# An antibody Fv against a PPOX class enzyme

Our starting design is an antibody Fv that rests mainly on loops of its target, a PPOX class probable F420-dependent enzyme from Pseudonocardiaceae. The structures and binding changes we discuss are computational predictions, not observations.

The target: MSVTFNDATKALLDGKNFPVVATTNADGSPQSSVVWARRDGDTVVFATVQGRRKERNLRRDPRVSVSVFDMADPENYVEIRGRAEISVEGGRELIDELSRKYVGEDFPPEPPEVVRVLVRVVPEHVTGHSA

The starting design: VH: EVQLQQSGPELVKPGASVKMSCKASGYSIALTFMHWVKQKPGQGLEWIGYIFSLWDLIKYNEKFKGKATLTSDKSSSTAYMELSSLTSEDSAVYYCARYGDSSYWGQGTLVTVSA VL: DIVMTQSPATLSVTPGDRVSLSCRASQSVGDKLHWYRQKSHESPRLLIKYANELASGIPSRFSGSGSGSDFTLSINSVEPEDVGVYYCQNRYSIPVTFGSGTKLEIK

Structure prediction before any mutation:
Amino acid sequence: MSVTFNDATKALLDGKNFPVVATTNADGSPQSSVVWARRDGDTVVFATVQGRRKERNLRRDPRVSVSVFDMADPENYVEIRGRAEISVEGGRELIDELSRKYVGEDFPPEPPEVVRVLVRVVPEHVTGHSA
Amino acid sequence: EVQLQQSGPELVKPGASVKMSCKASGYSIALTFMHWVKQKPGQGLEWIGYIFSLWDLIKYNEKFKGKATLTSDKSSSTAYMELSSLTSEDSAVYYCARYGDSSYWGQGTLVTVSA
Amino acid sequence: DIVMTQSPATLSVTPGDRVSLSCRASQSVGDKLHWYRQKSHESPRLLIKYANELASGIPSRFSGSGSGSDFTLSINSVEPEDVGVYYCQNRYSIPVTFGSGTKLEIK
Repeated sequence: MSVTFNDATKALLDGKNFPVVATTNADGSPQSSVVWARRDGDTVVFATVQGRRKERNLRRDPRVSVSVFDMADPENYVEIRGRAEISVEGGRELIDELSRKYVGEDFPPEPPEVVRVLVRVVPEHVTGHSA
Repeated sequence: EVQLQQSGPELVKPGASVKMSCKASGYSIALTFMHWVKQKPGQGLEWIGYIFSLWDLIKYNEKFKGKATLTSDKSSSTAYMELSSLTSEDSAVYYCARYGDSSYWGQGTLVTVSA
Repeated sequence: DIVMTQSPATLSVTPGDRVSLSCRASQSVGDKLHWYRQKSHESPRLLIKYANELASGIPSRFSGSGSGSDFTLSINSVEPEDVGVYYCQNRYSIPVTFGSGTKLEIK
């Protein structure tokens, strides 16, 4: 089922807010982390490194939750639950874009063995105060 | 007003270590690539490495691995660099710097290594 | 390591002159080339970012051009306060590297 974002959800994702991504460890326990993210249409994209825990978790189990609140008004929040799609294509470009959004400069150069990946969260449910 | 305030000059003996600080005011260092740069008297600039505190991401110039150690304390908005096993080649001014749209550099910390 | 070669090493000029400072990278750095000025006893100050973008608060007499491996910093009418050493900086690869500098002096 295709889910579309309302204006409030788009504003939260387009703004300079700090989403929390939740994934499932191999033993079933939760793992959360703060990420930089942006919206791509009615999806959410963030970048990580191939081999990092959240990337390994999502390769095994693509179920993901992304919670984001407005840094200026924290009661304005949503949770996006969905499935992750991971690609190497676009990963380096995305970390540069996200660095410009949050820090104001491209991400520093990395050695060739560091493989940046793009994680696309395809939403299945959007909940929360502003959903 | 954004500022980087570095600790004062250090006069140290060969073989010792020194730890210097770079305190950020007007913003949190958590979303900053804090770079460190060496400048020997009358010479050019040499990049040491950076630390990105939000993700504990640290990168070194290979030349300075084992010589320099970068750390930070997000609660005090302070970055640190420790130099170990000092020799006369380590005598220099050391800058912390934030790059970006408006680059900010600390005033520098002079380290003099003298017997 | 990408070696940044600057020329000339020293440039003596009269106020009002137009000057050009050269920076050459040993391999392409795309547009990841930045220019700084360091006045005596001061920390460096960013002038140009990404080869041709004027940094905040920098006078419009400064401009940058070039891409890839050949870059130029221009000052279209030098003022006395422009005295200092000018460095180019590679941010394309680790290690981040600086050129050896061009010293600008007033005659």

Numbering runs sequentially along each chain, without an antibody numbering scheme. The heavy chain supplies hydrophobic packing: Leu31 meets target Phe18, while Phe52 and Trp55 meet target Trp36. Heavy Phe33 lies against target Val103, Glu105, Phe107 and Pro108. On the light chain, Lys32 and Arg91 form salt bridges with target Asp106 and Glu105, respectively, and Ile94 rests on target Pro109.

Each mutant is compared with the parent sequence, meaning the best design so far.

## The heavy-chain face

We begin with heavy p.Leu31Val, predicted to be equivalent to the parent sequence. In this CDR-H1 position, the shorter valine gives up leucine's packing on target Phe18 and only grazes target Val103. That packing appears dispensable, and we keep leucine.

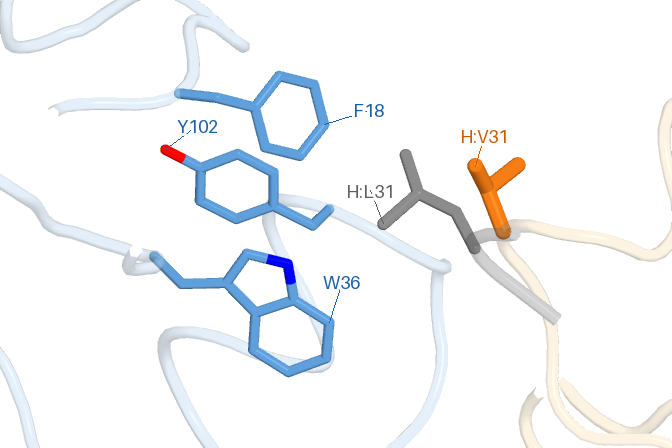
Heavy p.Leu31Val near target Phe18, Trp36 and Tyr102, with the old side chain in gray, the new one in orange and target residues in blue. Each close-up shows one of several predicted models, with close polar atoms joined by dashes; the text goes by what most predictions agree on, which may be fewer bonds.

The heavy p.Tyr50Arg mutant's predicted affinity is far lower than the parent's. This CDR-H2 tyrosine lies against target Pro108, a favorable pairing of aromatic ring and proline. A flexible, charged arginine may be a poor substitute, but the mutant cannot be placed reliably, so its contacts cannot tell us. Tyrosine stays.

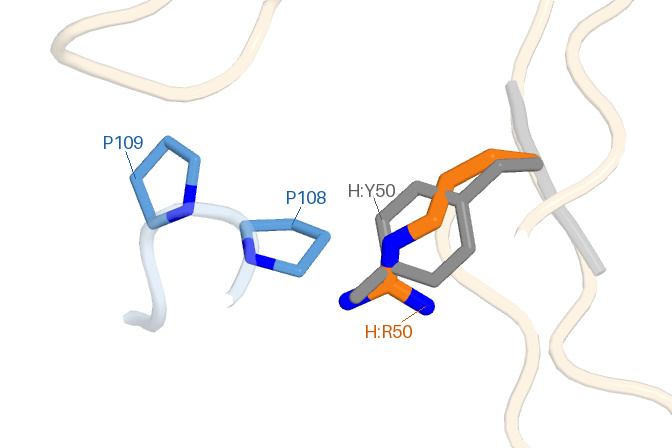
Heavy p.Tyr50Arg, laid onto the earlier design's pose, with target Pro108 and Pro109.

Against the parent sequence, heavy p.Leu31Phe is predicted to leave binding about the same. Phenylalanine packs on target Phe18 as leucine does, and heavy Leu54 now reaches that ring too. The position seems to have room for an aromatic without rewarding it, so we leave the change behind.

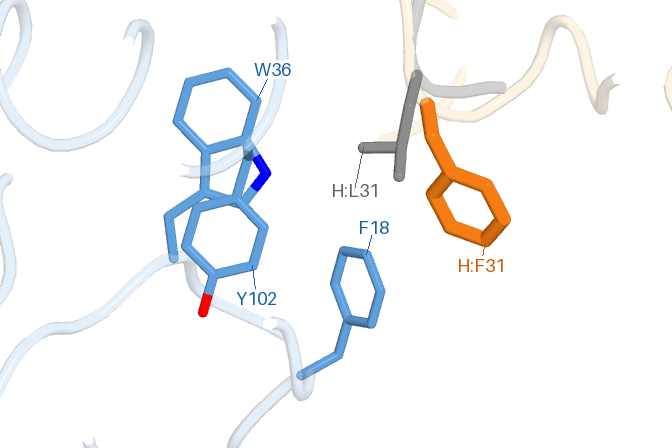
Heavy p.Leu31Phe with target Phe18, Trp36 and Tyr102.

## The light-chain edge

Light p.Tyr92Trp probably makes little difference to predicted binding. Old and new rings alike only brush target Pro109 from CDR-L3, so the added bulk finds little to cover. Light Lys32 picks up a salt bridge to target Asp96, with no evident benefit. The parent stands.

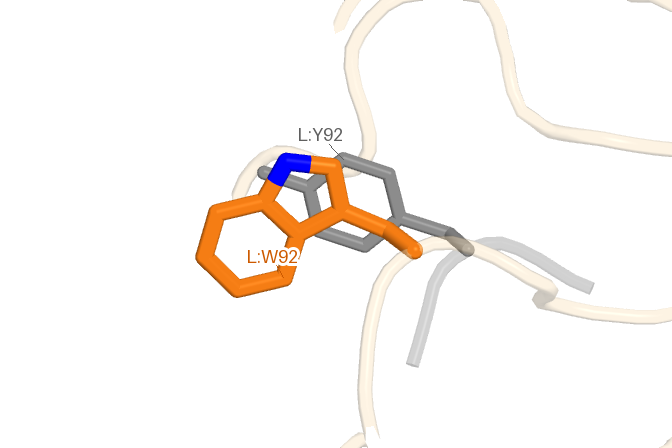
Light p.Tyr92Trp, with no target residue close enough to be drawn.

With light p.Tyr92Met, computed affinity stays roughly level with the parent's. The flexible methionine also just skims target Pro109. The Asp96 bridge appears again, while heavy Trp55 leaves target Phe107 and light Arg91 loses its bridge to target Glu105. These shifts may cancel or simply matter little, and we retain tyrosine.

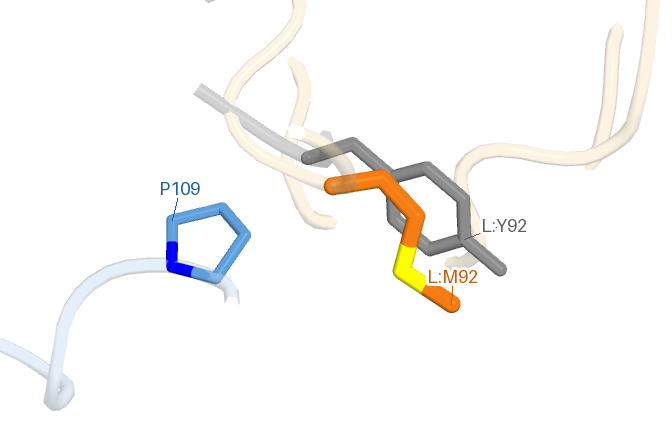
Light p.Tyr92Met beside target Pro109.

Light p.Tyr50His versus the parent sequence comes out about equal in the prediction. In CDR-L2, tyrosine packs on target Asp106 and hydrogen-bonds to its backbone. The smaller histidine loses the packing but still hydrogen-bonds to that residue, which may be enough here. We do not adopt it.

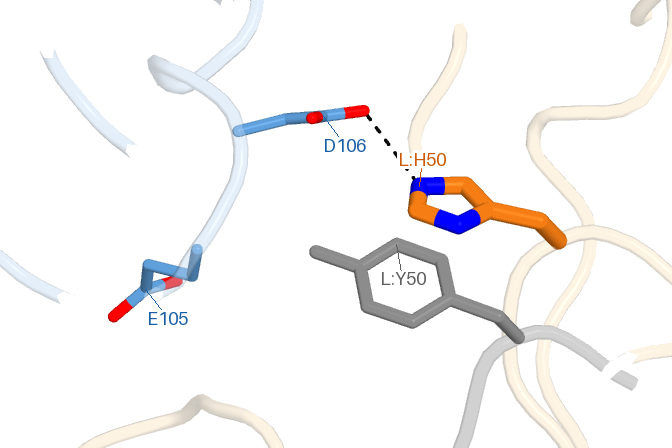
Light p.Tyr50His with target Glu105 and Asp106.

The light p.Tyr92Ile mutant's modelled affinity is seemingly the same as the parent's. Like tyrosine, the branched isoleucine hardly reaches target Pro109. Aromatic, flexible and branched side chains all fare alike, suggesting that this position is peripheral. The parent is unchanged.

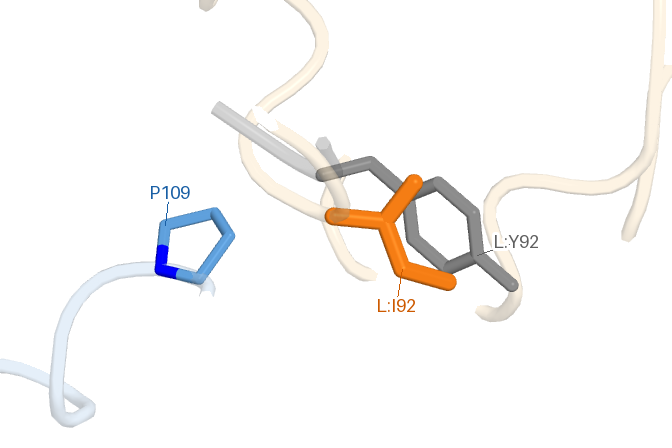
Light p.Tyr92Ile beside target Pro109.

## The CDR-H1 loop

Relative to the parent sequence, heavy p.Phe33Trp is predicted to make a poorer binder. Tryptophan keeps phenylalanine's partners, target Val103, Glu105, Phe107 and Pro108, but the surroundings shift. Heavy Leu31 leaves target Phe18, light Arg91 loses target Glu105, and light Tyr50 trades its backbone hydrogen bond for another to target Asp106.

Heavy Thr32 gains a hydrogen bond to target Glu105 and the Asp96 bridge returns, evidently without compensating. Perhaps the larger ring crowds this site. We keep phenylalanine.

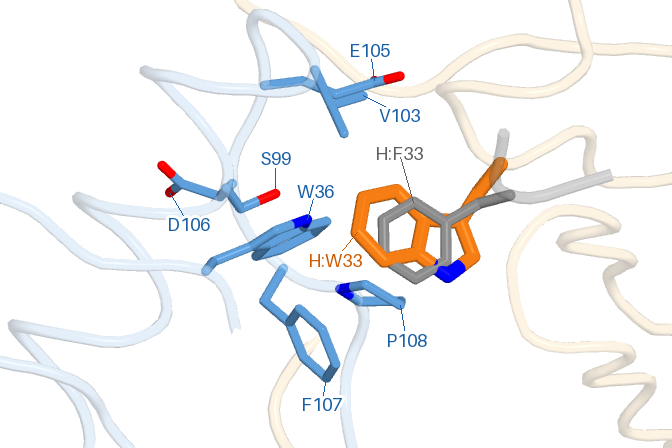
Heavy p.Phe33Trp among target Trp36, Val103, Glu105, Phe107 and Pro108.

Heavy p.Leu31Pro probably impairs binding, according to the prediction. Leucine's packing on target Phe18 gives way to glancing contacts with target Phe18, Tyr102 and Val103. Valine loses that packing without penalty, so the likelier cause is proline's constrained backbone, which may distort the loop. We discard the change.

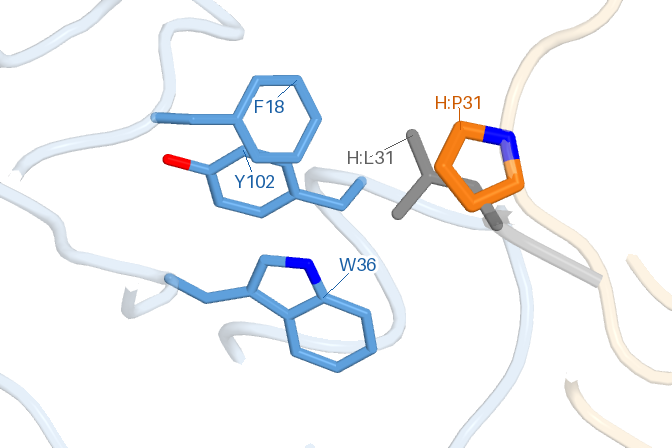
Heavy p.Leu31Pro with target Phe18, Trp36 and Tyr102.

For heavy p.Phe33Thr, predicted affinity holds near the parent's. The small threonine retains only target Pro108, but its neighbors step in: heavy Thr32 packs on target Val103, heavy His35 on target Pro108, and heavy Phe52 on target Phe107. The site seems to absorb a smaller side chain more easily than a larger one. With no gain, phenylalanine remains.

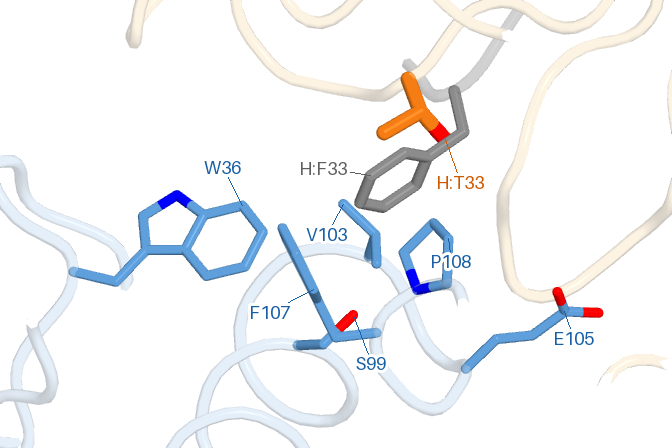
Heavy p.Phe33Thr among target Trp36, Val103, Glu105, Phe107 and Pro108.

## CDR-H2 and the loops around it

Heavy p.Leu54Phe versus the parent sequence is predicted to be far better. Leucine only grazes target Trp36, whereas phenylalanine packs on target Phe18 and on Val34, in a strand. Its longer, flat side chain plausibly covers hydrophobic surface that leucine leaves open.

Heavy Trp55 loses target Phe107 and light Lys32 gains the Asp96 bridge, but both shifts also occur in a mutant with no predicted gain. We carry Phe54 into the new parent sequence.

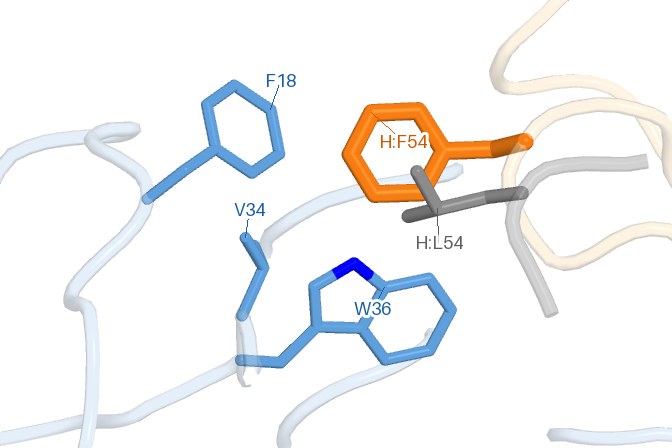
Heavy p.Leu54Phe with target Phe18, Val34 and Trp36.

The light p.Ile94Leu mutant's predicted affinity is higher than that of this new parent. Both isomers pack on target Pro109 from CDR-L3, while the mutant loses the Asp96 bridge and light Tyr50's packing on target Asp106. The contacts do not explain the gain, though leucine's branching may fit the proline better. Leu94 joins Phe54 in the parent sequence.

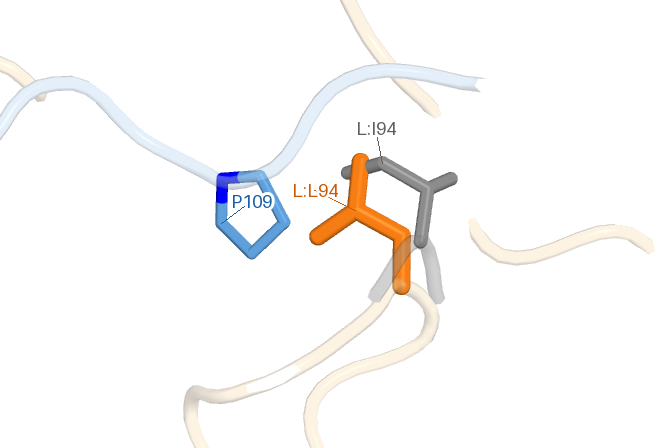
Light p.Ile94Leu beside target Pro109.

Against that parent, heavy p.Thr32Ala is expected to leave binding essentially unchanged. Threonine and alanine both sit just within reach of target Val103, so this CDR-H1 hydroxyl seems to add little. Heavy Arg98 gains a hydrogen bond to the backbone of target Val103, without apparent reward. We keep threonine.

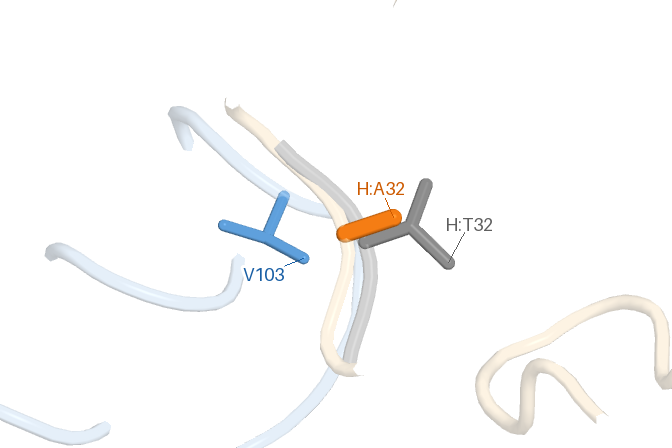
Heavy p.Thr32Ala beside target Val103.

Heavy p.Phe54Ile probably weakens binding greatly, by the computed comparison. In the current parent, phenylalanine packs on target Phe18 and Trp36; isoleucine holds no lasting contact with the target. Light Tyr50 regains its packing on target Asp106, evidently to little effect. Both leucine and isoleucine trail phenylalanine, suggesting that this patch needs the ring's reach and shape as well as hydrophobicity. Phe54 stays.

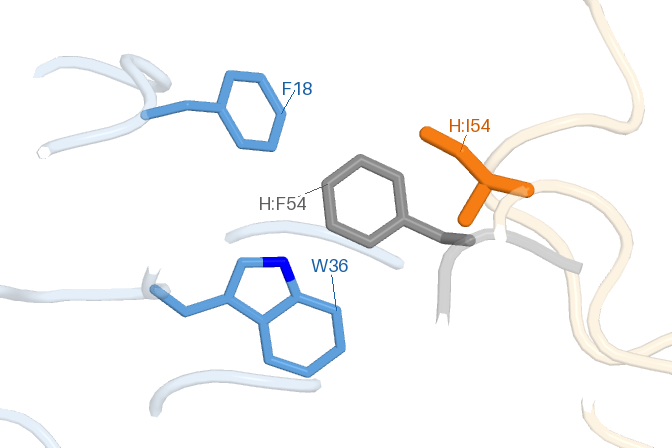
Heavy p.Phe54Ile with target Phe18 and Trp36.

## The interface as a whole

The best design combines heavy p.Leu54Phe with light p.Ile94Leu. It is predicted to bind far better than the starting design, with moderate confidence in the modelled interface.

Its sequence: VH: EVQLQQSGPELVKPGASVKMSCKASGYSIALTFMHWVKQKPGQGLEWIGYIFSFWDLIKYNEKFKGKATLTSDKSSSTAYMELSSLTSEDSAVYYCARYGDSSYWGQGTLVTVSA VL: DIVMTQSPATLSVTPGDRVSLSCRASQSVGDKLHWYRQKSHESPRLLIKYANELASGIPSRFSGSGSGSDFTLSINSVEPEDVGVYYCQNRYSLPVTFGSGTKLEIK

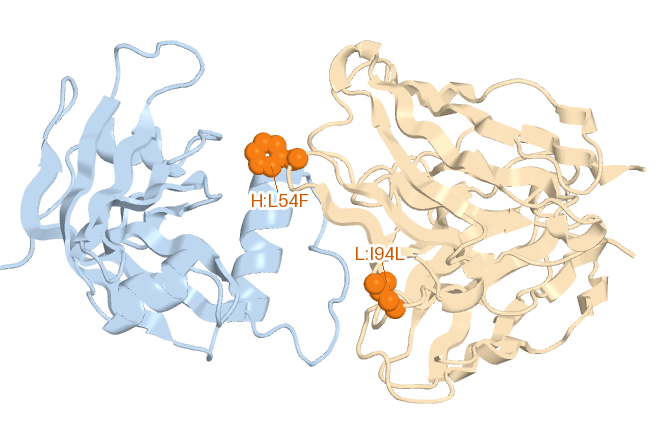
The whole final complex, with the target in pale blue, the binder in pale orange and the side chains that differ from the start as orange spheres.

So what does this target want? The predictions favor an aromatic ring at heavy 54, covering target Phe18 and Trp36 alongside heavy Leu31, Phe52 and Trp55. They favor tyrosine at heavy 50 against target Pro108, and leucine at light 94 against target Pro109. Heavy 33 accepts phenylalanine or the smaller threonine.

Target Asp106 is met by the positive charge of light Lys32 and a hydrogen bond from light 50, where tyrosine and histidine both serve. Light 92 and heavy 32 tolerate the changes tried, and a bridge to target Asp96 does not track with predicted improvement. The predictions advise against proline at heavy 31, tryptophan at heavy 33, and especially arginine at heavy 50 or isoleucine at heavy 54.